# Substitutions in a minibinder against a BadM/Rrf2 family regulator

The target is a BadM/Rrf2 family transcriptional regulator from Chloroflexota.

Target sequence: MRISSKGEYGLRAVFDLAQHYGEGPIQSESIAIRQGIPVNYLNQLLITLRRAGLVESLRGPQGGHLLARSPETISLLEVLTVLEGPILPTEGGRDDLQPTEPLDRALIDEVWSELRTLIEQRLAGLTLDDLCQRKRSRDGAVMYYI

Starting binder: NPVSPNSPEFRRYRAALARYRYLLARARAAGGTIEEEDEIYEEVFEEFSDDEVLESAELEMALQ

Modelled complex:
Amino acid sequence: MRISSKGEYGLRAVFDLAQHYGEGPIQSESIAIRQGIPVNYLNQLLITLRRAGLVESLRGPQGGHLLARSPETISLLEVLTVLEGPILPTEGGRDDLQPTEPLDRALIDEVWSELRTLIEQRLAGLTLDDLCQRKRSRDGAVMYYI
Amino acid sequence: NPVSPNSPEFRRYRAALARYRYLLARARAAGGTIEEEDEIYEEVFEEFSDDEVLESAELEMALQ
Repeated sequence: MRISSKGEYGLRAVFDLAQHYGEGPIQSESIAIRQGIPVNYLNQLLITLRRAGLVESLRGPQGGHLLARSPETISLLEVLTVLEGPILPTEGGRDDLQPTEPLDRALIDEVWSELRTLIEQRLAGLTLDDLCQRKRSRDGAVMYYI
Repeated sequence: NPVSPNSPEFRRYRAALARYRYLLARARAAGGTIEEEDEIYEEVFEEFSDDEVLESAELEMALQ
């Protein structure tokens, strides 16, 4: 199973905003350069993120983008759900052909449901602030030995 | 890159981008809001609902 480019770029974008939280608005061009995101695609992602209430934007020379909430309040599950929708289809199989062995599909569907639950629990337990802390810890270690 | 510089998809993308830049400049001159600008983007790029095609076209444009 793979996260799409939309999910990956979008997560990079909000992580970049989280790292600069409290420093005022950040221009999309700066995010694009740091994260290696095509700038017009980033602007599309920012529209989705604004509509979901994760990003706010300000116009003018001091303008740009910022997280609408503190990084510690935003989980990776919330970000990916906004960008990708449900990680696994919840209505999959409803319109399928009617097989003669319905238990076989139901047992396999139970496996997918269990994996989805584990993935969602892990993502819900990891915030943007947790990623920022991981980065500071690794950057701090390098700085001490150089 | 699945979108080449001579493909019909890339030509449609370039035309959409030129139209977007024109409409955006007009909206800003008229004092438009960020929400109005977002609506312009979504309307202009509606035909690129396939995110893979849009991303590929954006990468090809950046290589230009």

Every structure and outcome here is inferred from a computational model of the complex, with nothing measured in the lab.

## L to V at position 54

L54, in the binder's third helix, only grazes target Q44. What does a shorter, branched side chain do here?

Prediction: The candidate ranks better than the start and becomes the best design so far. V54 rests against target Y41, while binder Y41 and E58 gain hydrogen bonds to target Q44. The smaller residue may let the helix settle more snugly.

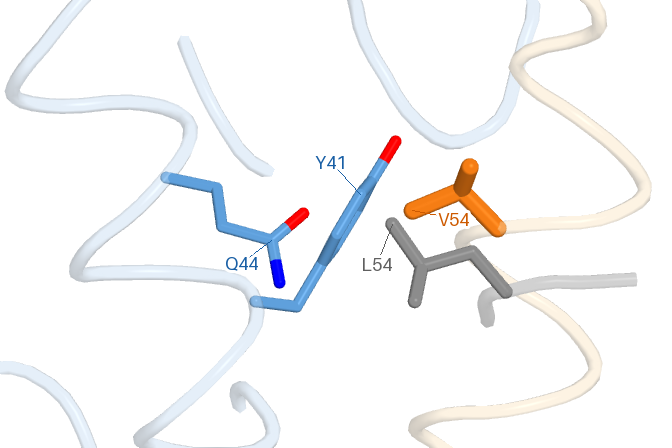
L to V at position 54 near target Y41 and Q44, with the old side chain gray, the new one orange and target residues blue. The close-ups each come from a single predicted structure, whose polar contacts are dashed; a bond that most other predictions lack is treated as absent in the text.

## Y to R at position 20, R to Q at position 21

In the first helix, binder Y20 brushes target I47, and binder R21 brushes target N40. What comes of moving the positive charge back one place?

Prediction: A much stronger binder is expected, and both substitutions are kept. The pose shifts, with R20 hydrogen bonding to target N40 and binder L17 also meeting it. Q21 has no stable contact. Arginine's long polar reach may help, though neither substitution is tested alone.

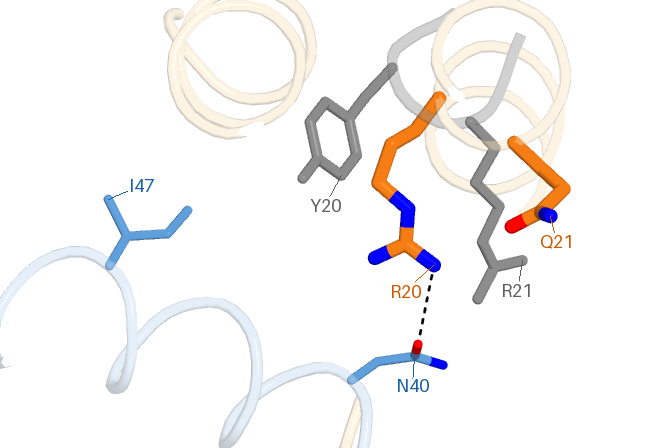
Y to R at position 20 and R to Q at position 21, with target N40 and I47.

## I to Y at position 34

Binder I34, in the second helix, nestles against target R50, S57 and R59. How does an aromatic ring fare there?

Prediction: It ranks worse, so I34 stays. Tyrosine touches target S57, L58 and R59 but leaves R50, suggesting that isoleucine's compact shape fits better.

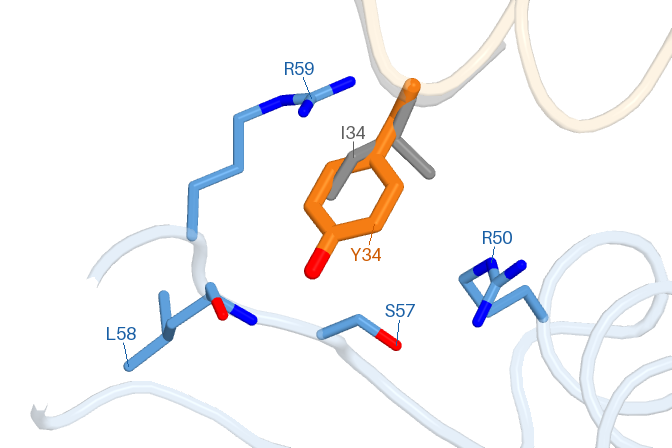
I to Y at position 34, with target R50, S57, L58 and R59.

## D to I at position 38

One turn along, binder D38 lies against target I47 and forms a salt bridge with target R50. What if it becomes hydrophobic?

Prediction: The substitution is predicted to diminish binding and is dropped. I38 touches target I47 and R51, but this packing probably cannot repay the lost charge pairing.

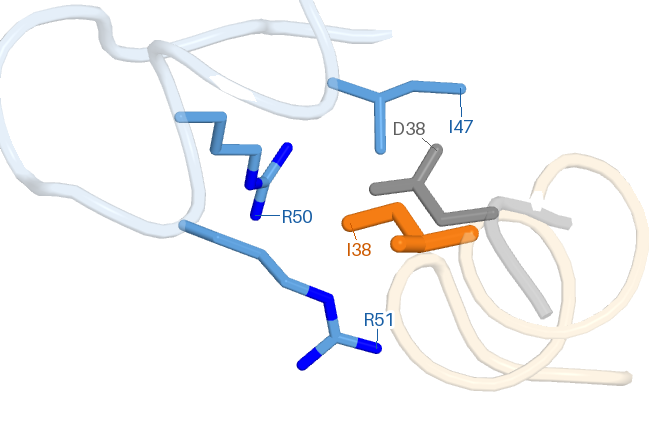
D to I at position 38, with target I47, R50 and R51.

## Y to H at position 41

The binder's Y41, in the second helix, contacts target N43, Q44 and I47 and hydrogen bonds to the backbone of target N40. What happens with a smaller ring?

Prediction: This candidate ranks better and is carried forward. H41 still touches target Q44 and I47, and both it and binder D50 hydrogen bond to Q44, although binder R20 loses its bond to N40. Less bulk may leave Q44 room to find polar partners.

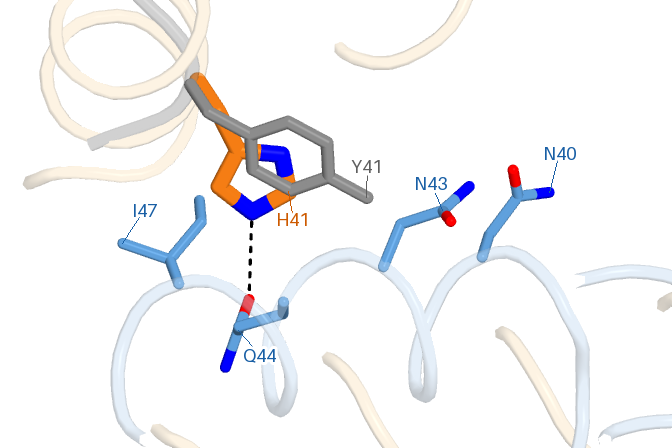
Y to H at position 41, with target N40, N43, Q44 and I47.

## E to M at position 58

In the third helix, binder E58 leans on target Y9 and P38 and hydrogen bonds to Y9. How does nonpolar methionine compare?

Prediction: A weaker binder is expected, and E58 remains. M58 keeps only the P38 contact, and binder V54 also parts from Y9. The target's tyrosine hydroxyl seems to favor a carboxylate partner.

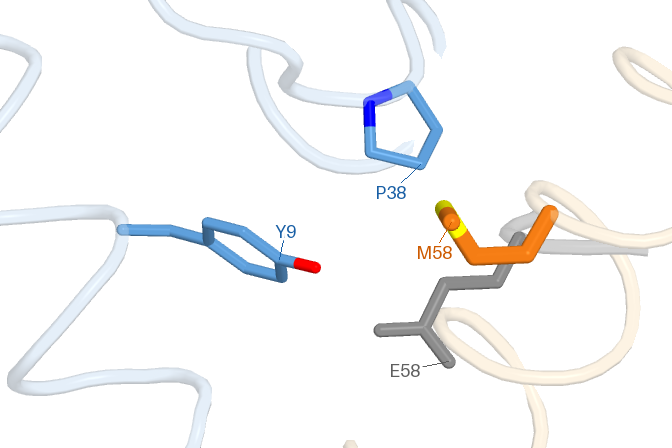
E to M at position 58, with target Y9 and P38.

## T to E at position 33, H to N at position 41

Binder T33, in a loop, makes a backbone hydrogen bond to target R59. Binder H41 bonds to target Q44 and touches I47. What do an acid and a small amide bring?

Prediction: The pair ranks far worse and is discarded. The model cannot place the binder reliably, so there are no contacts to explain the result or single out either substitution.

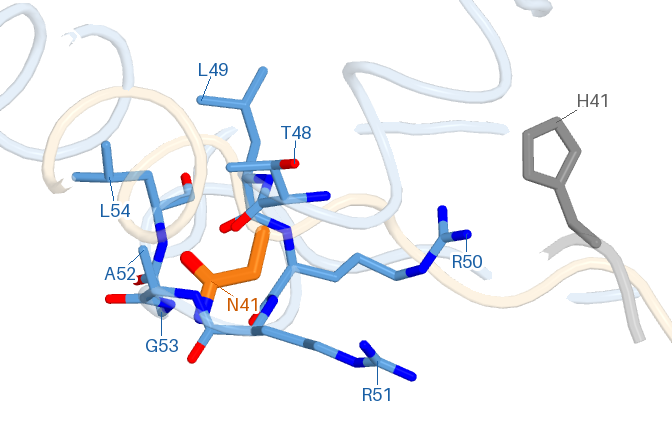
H to N at position 41, overlaid on the earlier design's pose, with target T48 through L54.

## M to W at position 61

Binder M61, late in the third helix, touches target P38. Does a bulky tryptophan change things?

Prediction: The ranking is about the same, and M61 stays. W61 reaches target I37 as well as P38, but binder A57 loses P38, so the gain and loss may cancel.

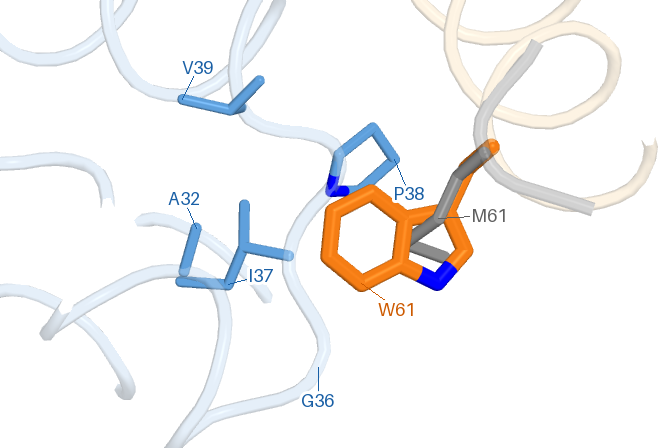
M to W at position 61, with target G36, I37 and P38 among its neighbors.

## Y to F at position 13

Binder Y13, in the first helix, only skims target N40. What does removing its hydroxyl do?

Prediction: Expected binding is essentially unchanged, and Y13 is retained. F13 skims N40 just as lightly, which suggests the hydroxyl adds little.

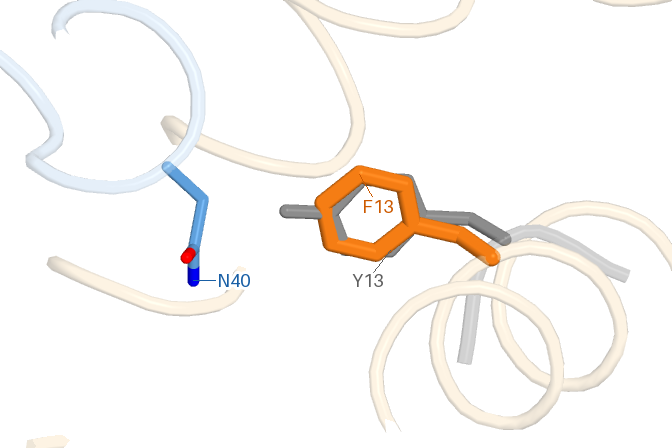
Y to F at position 13, with target N40.

## D to N at position 38, E to D at position 39

Binder D38 pairs with target R50 and touches I47, while its neighbor E39 hardly reaches target R51. What follows when one acid is neutralized and the other shortened?

Prediction: Binding is predicted to diminish sharply, and neither substitution is kept. N38 holds I47 but loses the salt bridge, while binder D39 and E35 gain bridges to target R51 and R50, respectively. Together with the isoleucine result, this hints that the charge matters specifically at position 38.

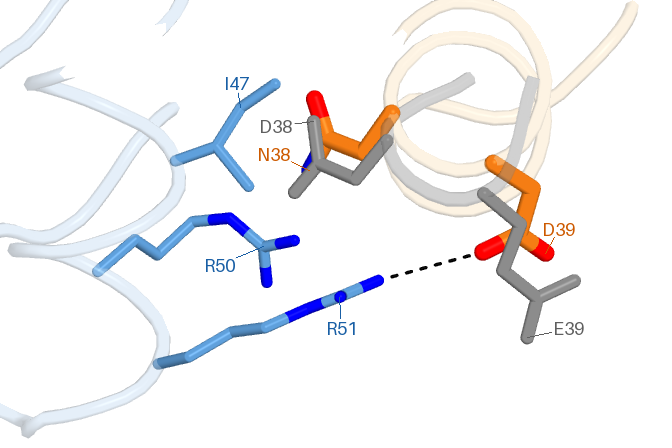
D to N at position 38 and E to D at position 39, with target I47, R50 and R51.

## I to L at position 34, A to S at position 57

Binder I34 now contacts target R50, S57, L58 and R59, and binder A57, in the third helix, touches target P38. How do two conservative substitutions play out?

Prediction: They rank worse and are set aside. The new serine still touches P38, but L34 keeps only target S57. Leucine's different branching is a plausible cause, although the serine may contribute.

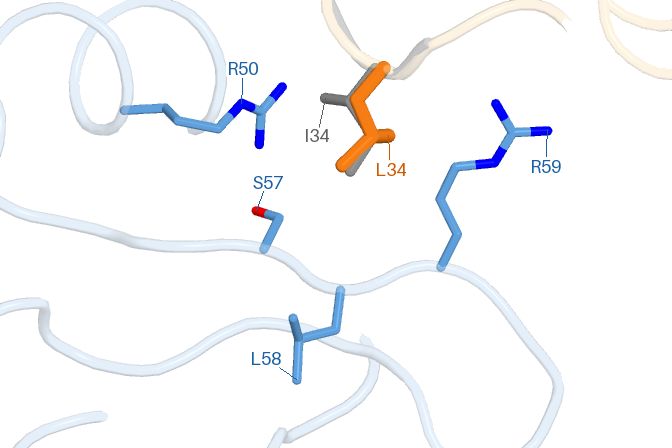
I to L at position 34, with target R50, S57, L58 and R59.

## I to L at position 34, E to K at position 37

Binder I34 covers that same patch, and E37, a turn away, forms a salt bridge with target R59. What if leucine comes with a charge reversal?

Prediction: This candidate is expected to be a much weaker binder and is dropped. L34 touches only target R50 and R59, and K37 puts a positive charge beside R59. Repulsion probably compounds the reduced packing.

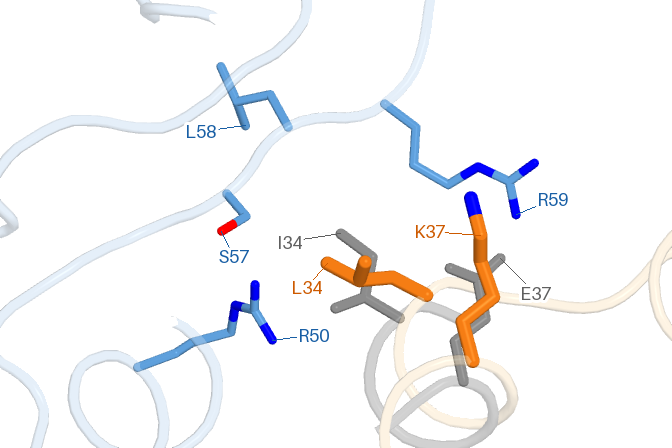
I to L at position 34 and E to K at position 37, with target R50, S57, L58 and R59.

## E to Q at position 37

Glutamine resembles binder E37 in shape but lacks the charge that pairs with target R59. How much does that charge matter?

Prediction: The ranking hardly moves, and E37 stays. Q37 makes only glancing contact with R59, so the salt bridge appears dispensable.

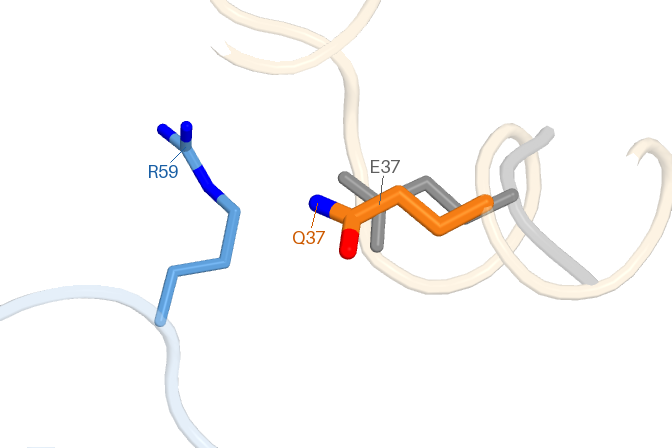
E to Q at position 37, with target R59.

## H to A at position 41, V to F at position 53

Binder H41 engages target Q44 and I47, while binder V53, in the third helix, touches target Y41. What happens when one shrinks and the other grows?

Prediction: The pair is predicted to boost binding, giving a new best design so far. F53 spreads across target N40, Y41 and Q44, and A41 makes a backbone hydrogen bond to Q44. Binder R20 bonds to both N40 and Q44. Alanine may free space for these neighbors, but the two effects are not separated.

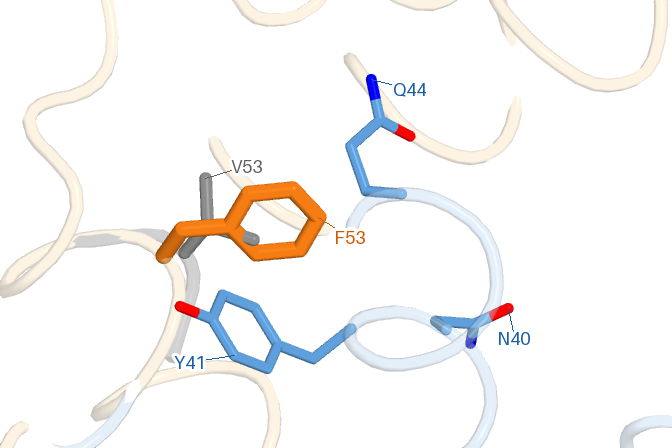
V to F at position 53, with target N40, Y41 and Q44.

## E to R at position 55

Binder E55, in the third helix, has no lasting contact with the target. Does reversing its charge register?

Prediction: It ranks far worse, so E55 remains. R55 hydrogen bonds to target S5 and touches Y9, but the pose shifts. Binder D50 loses target K6 and Y41, and binder A41 loses its bond to Q44. The added contacts seem to come at the cost of a better arrangement.

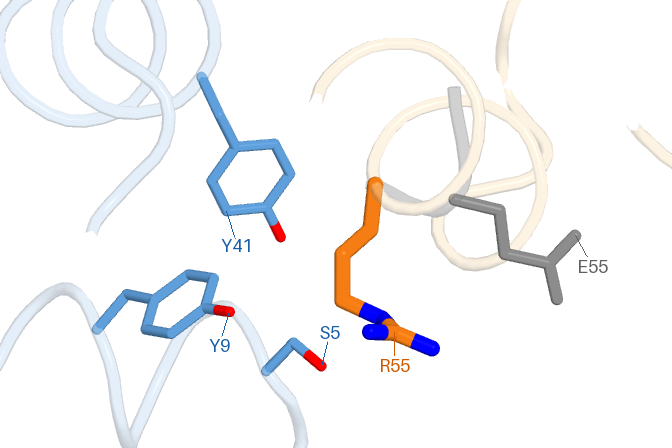
E to R at position 55, with target S5, Y9 and Y41.

## E to A at position 37, F to V at position 53

Binder E37 pairs with target R59, and binder F53 covers target N40, Y41 and Q44. What does trimming both do?

Prediction: Expected binding is about level, and the best design so far stands. A37 scarcely reaches R59 and V53 touches only target Y41, while binder F45 picks up Q44. This hints that the earlier gain does not depend on phenylalanine at position 53.

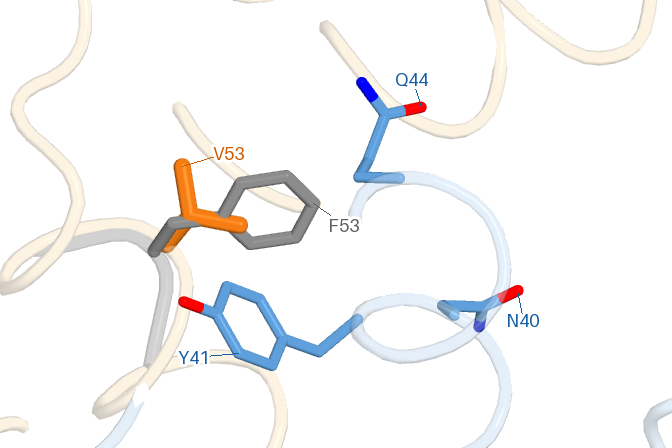
F to V at position 53, with target N40, Y41 and Q44.

## D to N at position 50, F to M at position 53

Binder D50 touches target K6 and hydrogen bonds to target Y41, which binder F53 contacts along with N40 and Q44. How do an amide and a flexible chain compare?

Prediction: They rank about the same and are not adopted. N50 keeps K6, and M53 keeps target Y41 and Q44. Binder F45 again meets Q44, perhaps offsetting the losses.

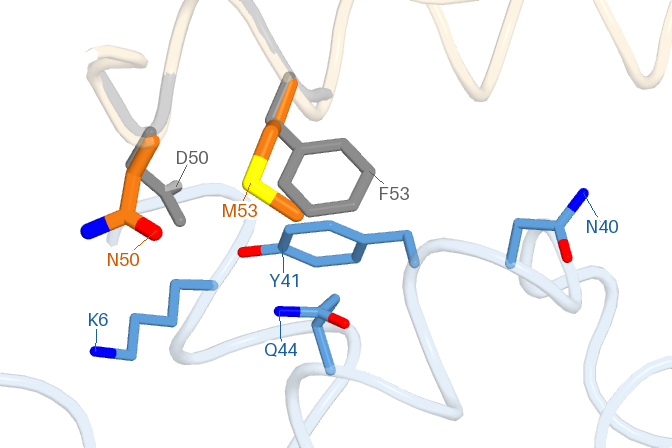
D to N at position 50 and F to M at position 53, with target K6, N40, Y41 and Q44.

## Y to A at position 13, E to Q at position 60

Binder Y13 grazes target N40, and binder E60, in the third helix, hydrogen bonds to it. What is the effect of removing the ring and the charge?

Prediction: A far weaker binder is expected, and the pair is discarded. A13 has no stable contact, Q60 only brushes N40, and binder R20 and F53 lose N40 too. Either the ring or the acid may help organize this cluster.

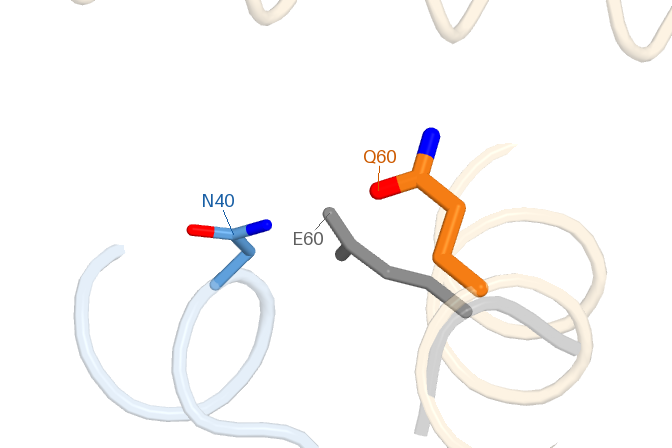
E to Q at position 60, with target N40.

## The final design and what the target favors

The best design overall is: NPVSPNSPEFRRYRAALARRQYLLARARAAGGTIEEEDEIAEEVFEEFSDDEFVESAELEMALQ

It carries Y to R at position 20, R to Q at position 21, Y to A at position 41, V to F at position 53 and L to V at position 54. It ranks far better than the start, and its interface is predicted with confidence.

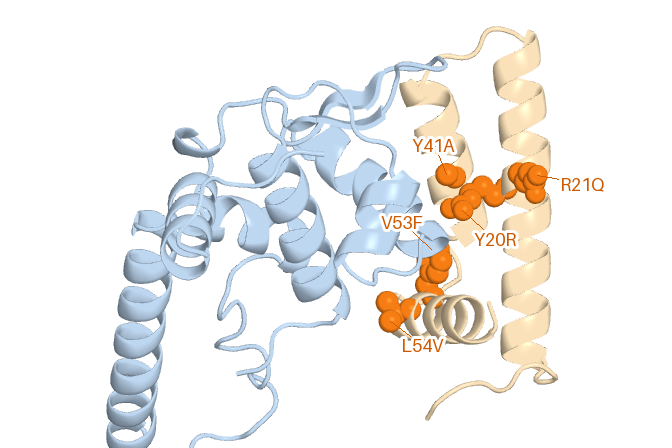
The final complex, with the target pale blue, the binder pale orange and side chains that differ from the start as orange spheres.

Along the binder's second helix, the predictions favor isoleucine at position 34 against target R50, S57 and R59, and aspartate at position 38 paired with R50. Position 37 tolerates an acidic or neutral residue. At position 41, histidine and, alongside F53, alanine improve on tyrosine, but small size is no guarantee, as the candidate with asparagine shows.

Around target N40, Y41 and Q44, the favored design offers hydrogen bonds from R20 and E60, a compact valine at position 54 and a hydrophobic residue at position 53, where several sizes appear acceptable. Glutamate at position 58 suits target Y9.

The predictions argue against placing a positive charge at binder position 37 or 55, removing the acid at 38 or 58, replacing I34 with tyrosine or leucine, or giving up Y13 and E60 together.